# Reading the interface between a minibinder and a PBS lyase

The target is a PBS lyase, or possibly one domain of it, from an unclassified Streptomyces: MDLPERLPRIVELMGDERLGSVVRTAAAGGLWEEALSVAAAVGGAQRQRIAELTARLDGAELDSLVRVTHTEGLWESLLPLVALLGAADRLAVARLESLRDPQVLAGVVRAVVATGLWGEFLPLVGVLPEESRKVVADAAAALGDTELDALAREVDKQDLWELVLPLVELMAEEGKERIFGLPAFQDQQ

The starting minibinder has 66 residues: NDFIKEFPDEFFEVREGLLKSIEKLEKSSKGSGKKKKKKKELSKLKAILIFVNLIFIAVISAEFFD

In silico complex, binder last:
């Protein structure tokens, strides 16, 4: 049985109207882990379609998704969807009320540290409100040296310095000094 | 397009495959080789099955107006 090939086919057979109806129904029922699990399993073009249709949900529905993601620990599933969004949709997500909550922001930073999903997360950080970017910057500055070194390696590997350096600029002076003292960050200076 | 002709067969195959995979994981965990990864994978497959059933309901509802 080749489930990885067959599940994308069932999603592919639906047109956008039907798939959108399924996404809206899942949202109305709070079936977020279910929707995210399917999106992760199908990958590719069908995950892109799910991401775009999800982004069309209203702000209250998207806030529910973010808060469930936070409480159920689903960032590893959600961040790859957010990474597939175009600039306008990414900005709309960045302005959700749930992403102004310092507890949610600290939680996603911890999840990104655990999963390595900096490439998926940093583009969203770049369009967050300044208050939220500061919370993320403070959470990142509180990471240990090993965790910061891992961040720098992922940023260098994916060429994401344009997104990280503005975040470092938001840190307190002590945090800046510590980070620029790390070998991985010195190579960028 | 071929949606109405192909969807029932693909749905059946996906659903049956998910049920078989769930059964296999439940049987292997009875062998005392319980890992966090097997429990997470089982929960993920059950979540996918729920969503696949939701797809089926949505498709049947739409057919009344086609």
């Amino acid at each position: 049985m080749d489930l990885p090939e067959r599940l994308p086919r069932i999603v592919e057979l639906m047109g956008d109207e039907r798939l959108g109806s399924v996404v809206r129904t899942a949202a109305a029922g709070g079936l977020w882990e279910e929707a995210l699990s399917v999106a992760a399993a199908v990958g590719g073009a069908q995950r892109q379609r799910i991401a775009e249709l999800t982004a069309r949900l209203d702000g209250a529905e998207l806030d529910s998704l973010v808060r469930v993601t936070h409480t159920e620990g689903l960032w590893e599933s959600l961040l790859p969807l957010v990474a597939l969004l175009g600039a306008a949709d990414r900005l709309a997500v960045a302005r959700l009320e749930s992403l102004r909550d310092p507890q949610v922001l600290a939680g996603v930073v911890r999840a990104v540290v655990a999963t390595g999903l900096w490439g998926e997360f940093l583009p969203l950080v770049g369009v967050l409100p300044e208050e939220s970017r500061k919370v993320v910057a403070d959470a990142a500055a509180a990471l240990g040296d090993t965790e910061l070194d891992a961040l720098a390696r992922e940023v260098d590997k994916q060429d994401l310095w344009e997104l990280v350096l503005p975040l470092v600029e938001l840190m307190a002076e002590e945090g800046k000094e510590r980070i620029f003292g790390l070998p991985a960050f010195q190579d960028q200076q | 397009n071929d949606f109405i002709k192909e969807f029932p067969d693909e749905f059946f195959e996906v659903r049956e495959g998910l049920l078989k995979s769930i059964e296999k994981l439940e049987k292997s965990s009875k062998g005392s080789g319980k890992k966090k990864k097997k429990k997470k994978e089982l929960s993920k497959l059950k979540a996918i099955l729920i969503f696949v059933n939701l797809i089926f309901i949505a498709v049947i509802s739409a057919e009344f107006f086609d």

The site is largely helical. It mixes hydrophobic target residues, including L3, L7, I10, L13, M14, V22 and V38, with charged ones such as R6, R9, R18 and E34. The binder lays two helices across it, the first mainly along target L3 to R18, the second reaching over to target V22, E34 and V38. Every structure here is modeled, and every verdict on binding is a prediction drawn from that model, with nothing measured.

## S21->Y

What impact does S21->Y have on binding strength? Predicted strength falls sharply. Binder S21, in the first helix, has no lasting contact with the target, and with tyrosine there the binder cannot be placed reliably. The ring may be hard to accommodate in this design, but no contacts show why. The starting design remains the running best.

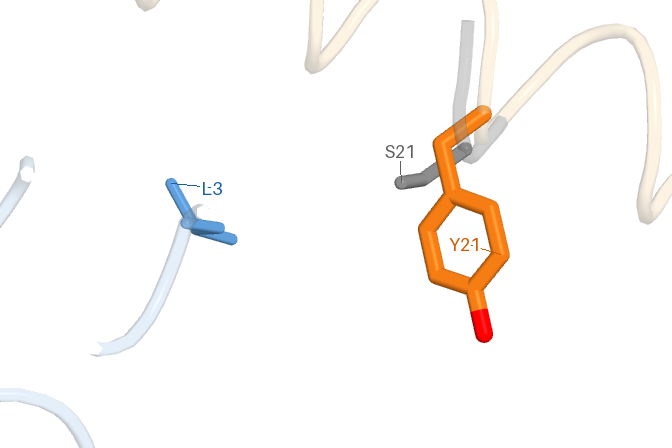
S21->Y is shown near target L3, with the old side chain gray, the new one orange and the target's residues blue. Only one of the repeated predictions is pictured each time, with dashes for its possible hydrogen bonds; some don't hold up in repeat predictions, and the text doesn't count them.

## G17->L

Does G17->L cost us anything? No, it gains predicted binding. Binder G17, also in the first helix, only grazes target M1, whereas leucine rests against target D2, L3 and R6. It probably covers surface that glycine leaves open, and it generally favors a helix more. This design becomes the running best.

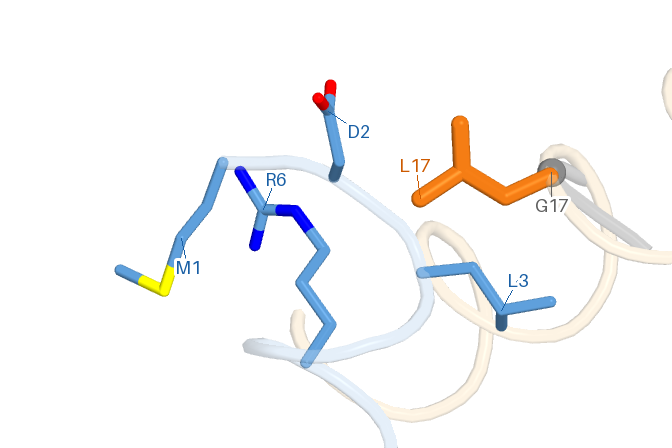
G17->L is shown with target M1, D2, L3 and R6.

## F3->Y

What is the predicted effect of F3->Y? Neutral. Near the binder's N-terminus, F3 touches target L13, M14 and R18, while the more polar tyrosine keeps only L13. Binder E63 loses its salt bridge to target R18, but binder E13 gains one to target R6, and binder F7 reaches target L13. These shifts may cancel out. We keep F3.

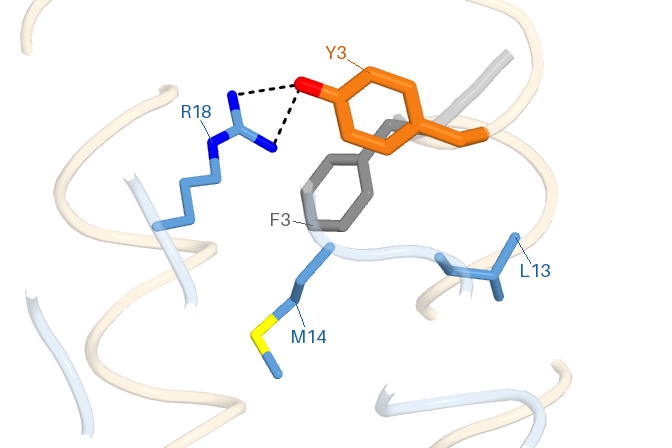
F3->Y is shown with target L13, M14 and R18.

## E10->G and F11->Q

With E10->G and F11->Q, does the binder still hold on as well? No, its predicted hold is far weaker. In the first helix, E10 forms salt bridges with target R6 and R9 and touches target L13, while F11 lies against target I10. The mutations remove both a complementary charge and a hydrophobic ring, and no dependable binding arrangement emerges. We cannot divide the blame, and neither is kept.

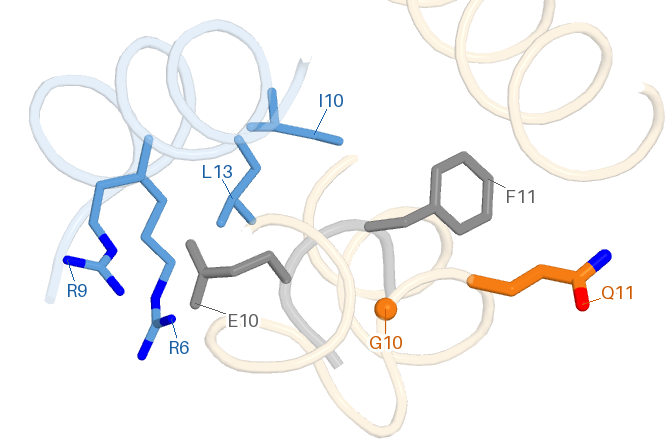
E10->G and F11->Q are laid onto the earlier design's pose, beside target R6, R9, I10 and L13.

## K40->E and I48->L

Would K40->E with I48->L compromise the hold? Yes, severely, according to the prediction. In the second helix, reversing the charge of K40 removes its salt bridge with target E76. Leucine at 48 keeps isoleucine's contacts with target L7, S37 and V38 and adds A41, while binder A47 loses target E33. The lost charge pair, the altered side-chain shape or both could be responsible. The running best stands.

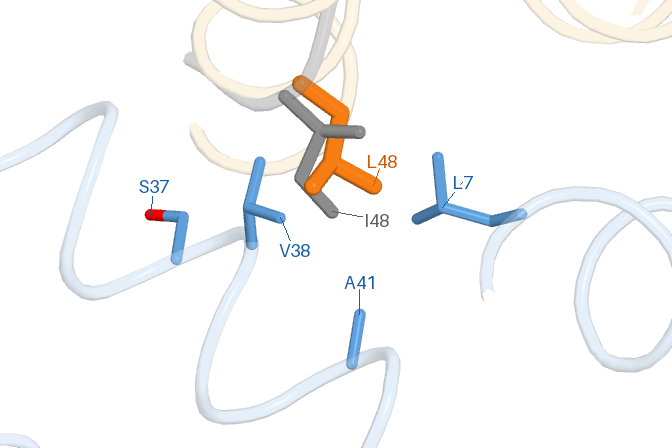
I48->L is shown with target L7, S37, V38 and A41.

## L17->E

Does L17->E do anything to binding at all? Yes, it is predicted to weaken it. Leucine covers target D2, L3 and R6, but glutamate merely brushes L3. A carboxylate seems a poor substitute for that nonpolar bulk, even though binder I55 picks up target I10. L17 stays.

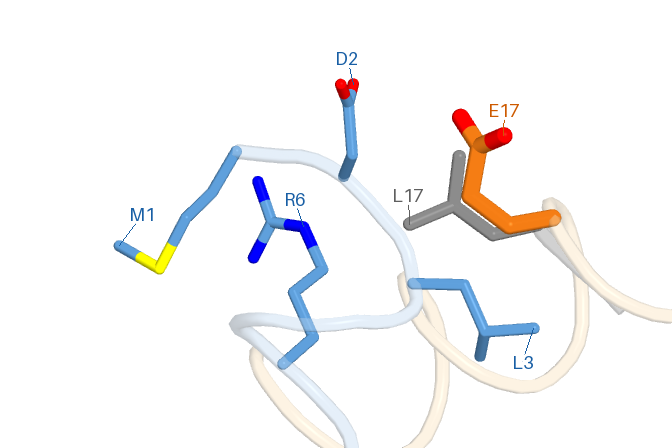
L17->E is shown with target M1, D2, L3 and R6.

## I50->S

How does I50->S affect binding strength? Computed strength decreases. Binder I50, in the second helix, leans on target E34, which serine scarcely reaches. Even a glutamate has carbon atoms to nestle against, so the larger side chain plausibly helps. Binder S43 also loses its hydrogen bond to target E33, and binder L54 loses target V22, although binder E13 gains a salt bridge to target R6. We keep I50.

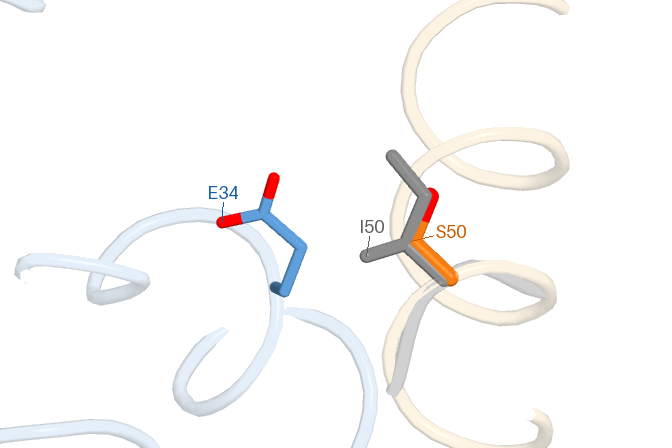
I50->S is shown with target E34.

## L17->K

Is there a price for L17->K? Yes, some predicted binding is lost. Lysine gives up leucine's contacts with target D2 and L3, and though it still touches target R6, it brings positive charge close to positive charge. Since glutamate also does worse here, lost packing is the likelier common cause, with repulsion perhaps adding to it. L17 stays.

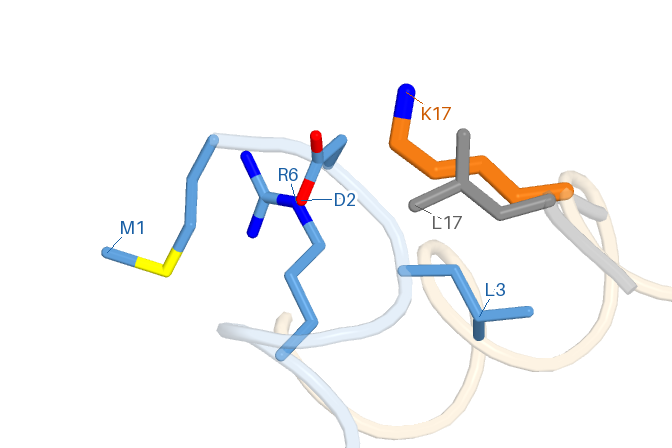
L17->K is shown with target M1, D2, L3 and R6.

## E6->A

What verdict describes the expected effect of E6->A? Neutral. In the running best, this first-helix glutamate touches target L13, and alanine does too, while binder I55 gains target I10. The charge at binder position 6 appears dispensable, but the mutation is not carried forward.

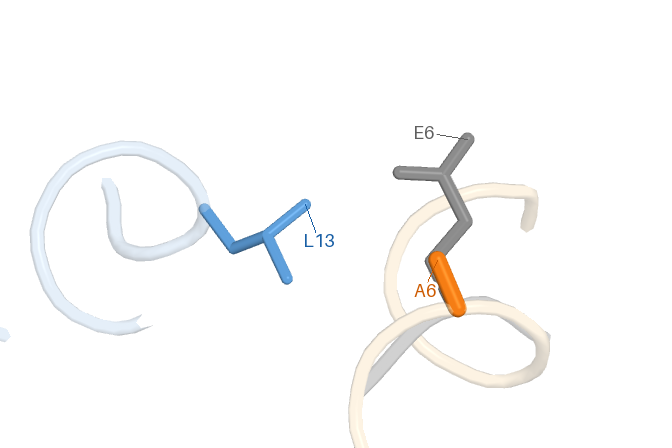
E6->A is shown with target L13.

## F11->D

Does the F11->D design grip the target as well as before? No, it is predicted to hold far less well. The ring of binder F11 sits against target I10, and with aspartate the model settles on no trustworthy placement. Putting a short, charged side chain against a hydrophobic one is probably costly. Losing this ring may also have hurt the earlier design containing F11->Q. We keep F11.

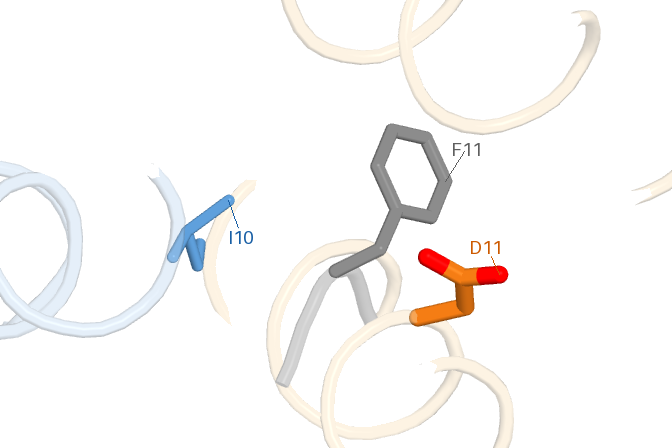
F11->D is shown with target I10.

## I55->M

Is I55->M likely to compromise the hold? No, the modeled hold tightens. From the second helix, isoleucine meets target M14 and V22. Methionine keeps both and extends to target I10 and V11, suggesting that a long, flexible side chain fills this hydrophobic patch better.

Elsewhere, binder E13 gains a salt bridge to target R6 and binder A62 meets target R18, while binder F3 loses target M14 and binder L54 loses target V22 and T25. M55 joins L17 in the running best.

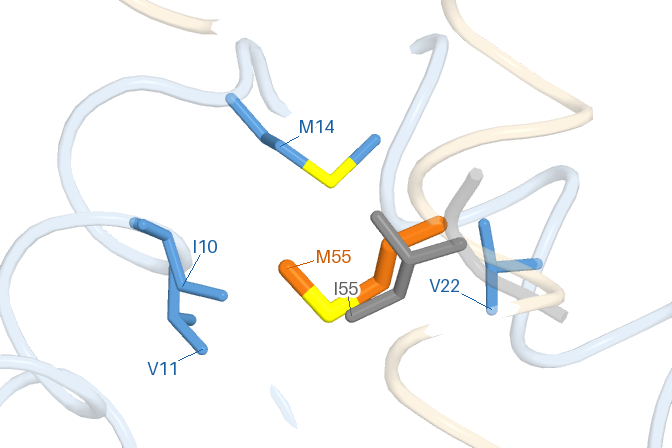
I55->M is shown with target I10, V11, M14 and V22.

## M55->V

Does M55->V make any difference? Yes, it greatly weakens predicted binding. Valine retains target M14 and V22 but falls short of I10 and V11. Binder V52 and A62 lose contacts, while binder F3, E10 and L54 gain some. Isoleucine and valine both branch near the backbone and both trail methionine, so reach seems to matter here. M55 stays.

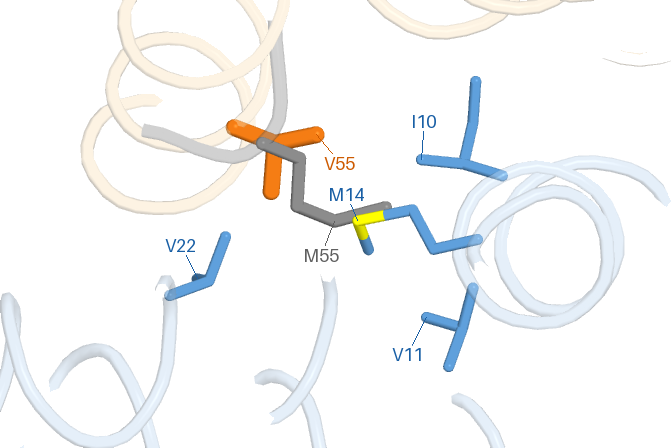
M55->V is shown with target I10, V11, M14 and V22.

## E6->Q and A58->V

What impact do E6->Q and A58->V have together? Predicted binding strength increases. Binder E6 by now only skims target L13, and glutamine makes fuller contact. In the second helix, A58 lightly brushes target M14, R18 and V22, whereas the bulkier valine settles against V22.

Binder L54 regains target V22 and T25, and binder E10 reaches target I10. Binder E13 loses its salt bridge, and binder V14 and V52 lose target L7 and I10, respectively. Closer packing may explain the gain, but neither mutation is tested alone, so neither gets the credit. Both enter the running best.

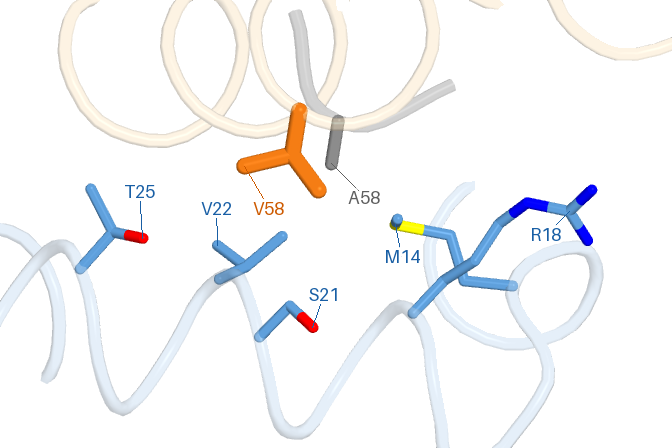
A58->V is shown with target M14, R18, S21, V22 and T25.

## S21->Y in the current running best

Does S21->Y cost us anything in this design? No, predicted binding holds about level. Serine makes no regular contact, while tyrosine hydrogen-bonds to target D2 and lies against target L3. The same mutation does far worse in the starting design, so context evidently matters. Binder L17, a turn away, might support the ring, though other positions have changed too. The added contacts bring no clear gain, and S21 stays.

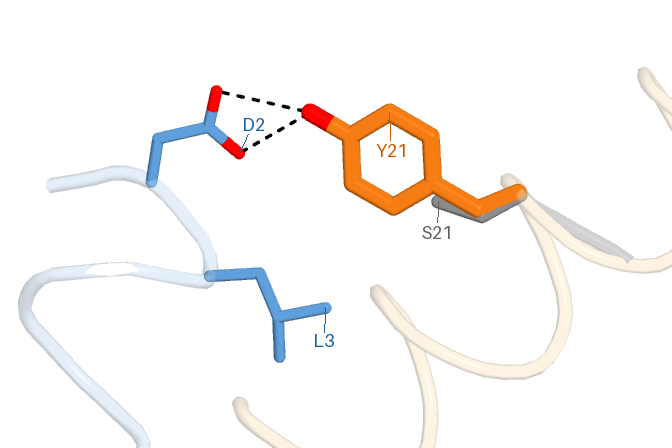
S21->Y is shown with target D2 and L3.

## G33->K

And the effect of G33->K? Neutral, by prediction. Binder position 33 lies in a loop, where neither glycine nor lysine consistently meets the target, which probably explains the indifference. The running best is unchanged.

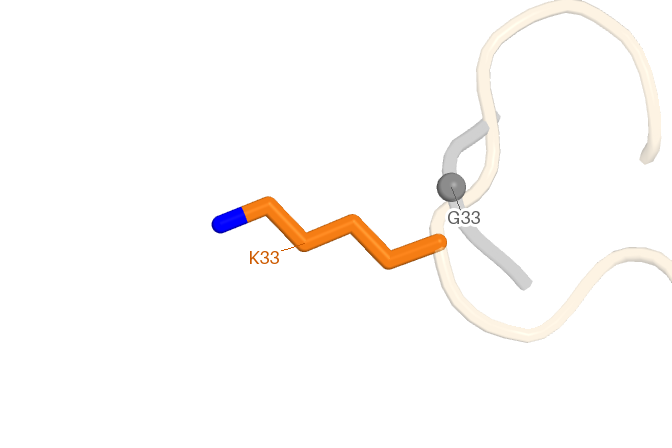
G33->K is shown, with no target residue close enough to be drawn.

## The resulting design

The best design overall carries E6->Q, G17->L, I55->M and A58->V. It is predicted to bind far better than the start, with a confidently modeled interface.

Its sequence is: NDFIKQFPDEFFEVRELLLKSIEKLEKSSKGSGKKKKKKKELSKLKAILIFVNLMFIVVISAEFFD

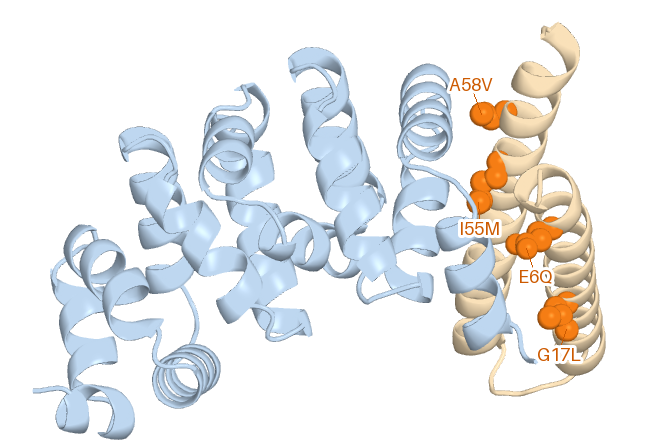
The whole final complex has the target in pale blue and the binder in pale orange, with side chains that differ from the start as orange spheres.

## What this target wants from a binder

Along the binder's first helix, the predictions favor hydrophobic bulk: leucine at 17 against target D2, L3 and R6, and phenylalanine at 11 against target I10. Binder E10 supplies a negative partner for target R6, though its contribution is never isolated.

Along the second helix, they favor a long, flexible methionine at 55, spanning target I10, V11, M14 and V22, and isoleucine over serine at 50, beside target E34. Binder V58 covers target V22, but is supported only together with Q6. Binder I48 and the never-mutated F51 extend the hydrophobic face to target V38.

The predictions argue against either charge at binder position 17, aspartate at 11, short side chains at 50 or 55, and the pairs E10->G with F11->Q and K40->E with I48->L. Binder positions 3, 6 and 33 tolerate the mutations tried, while tyrosine at 21 is neutral at best and depends on the surrounding design.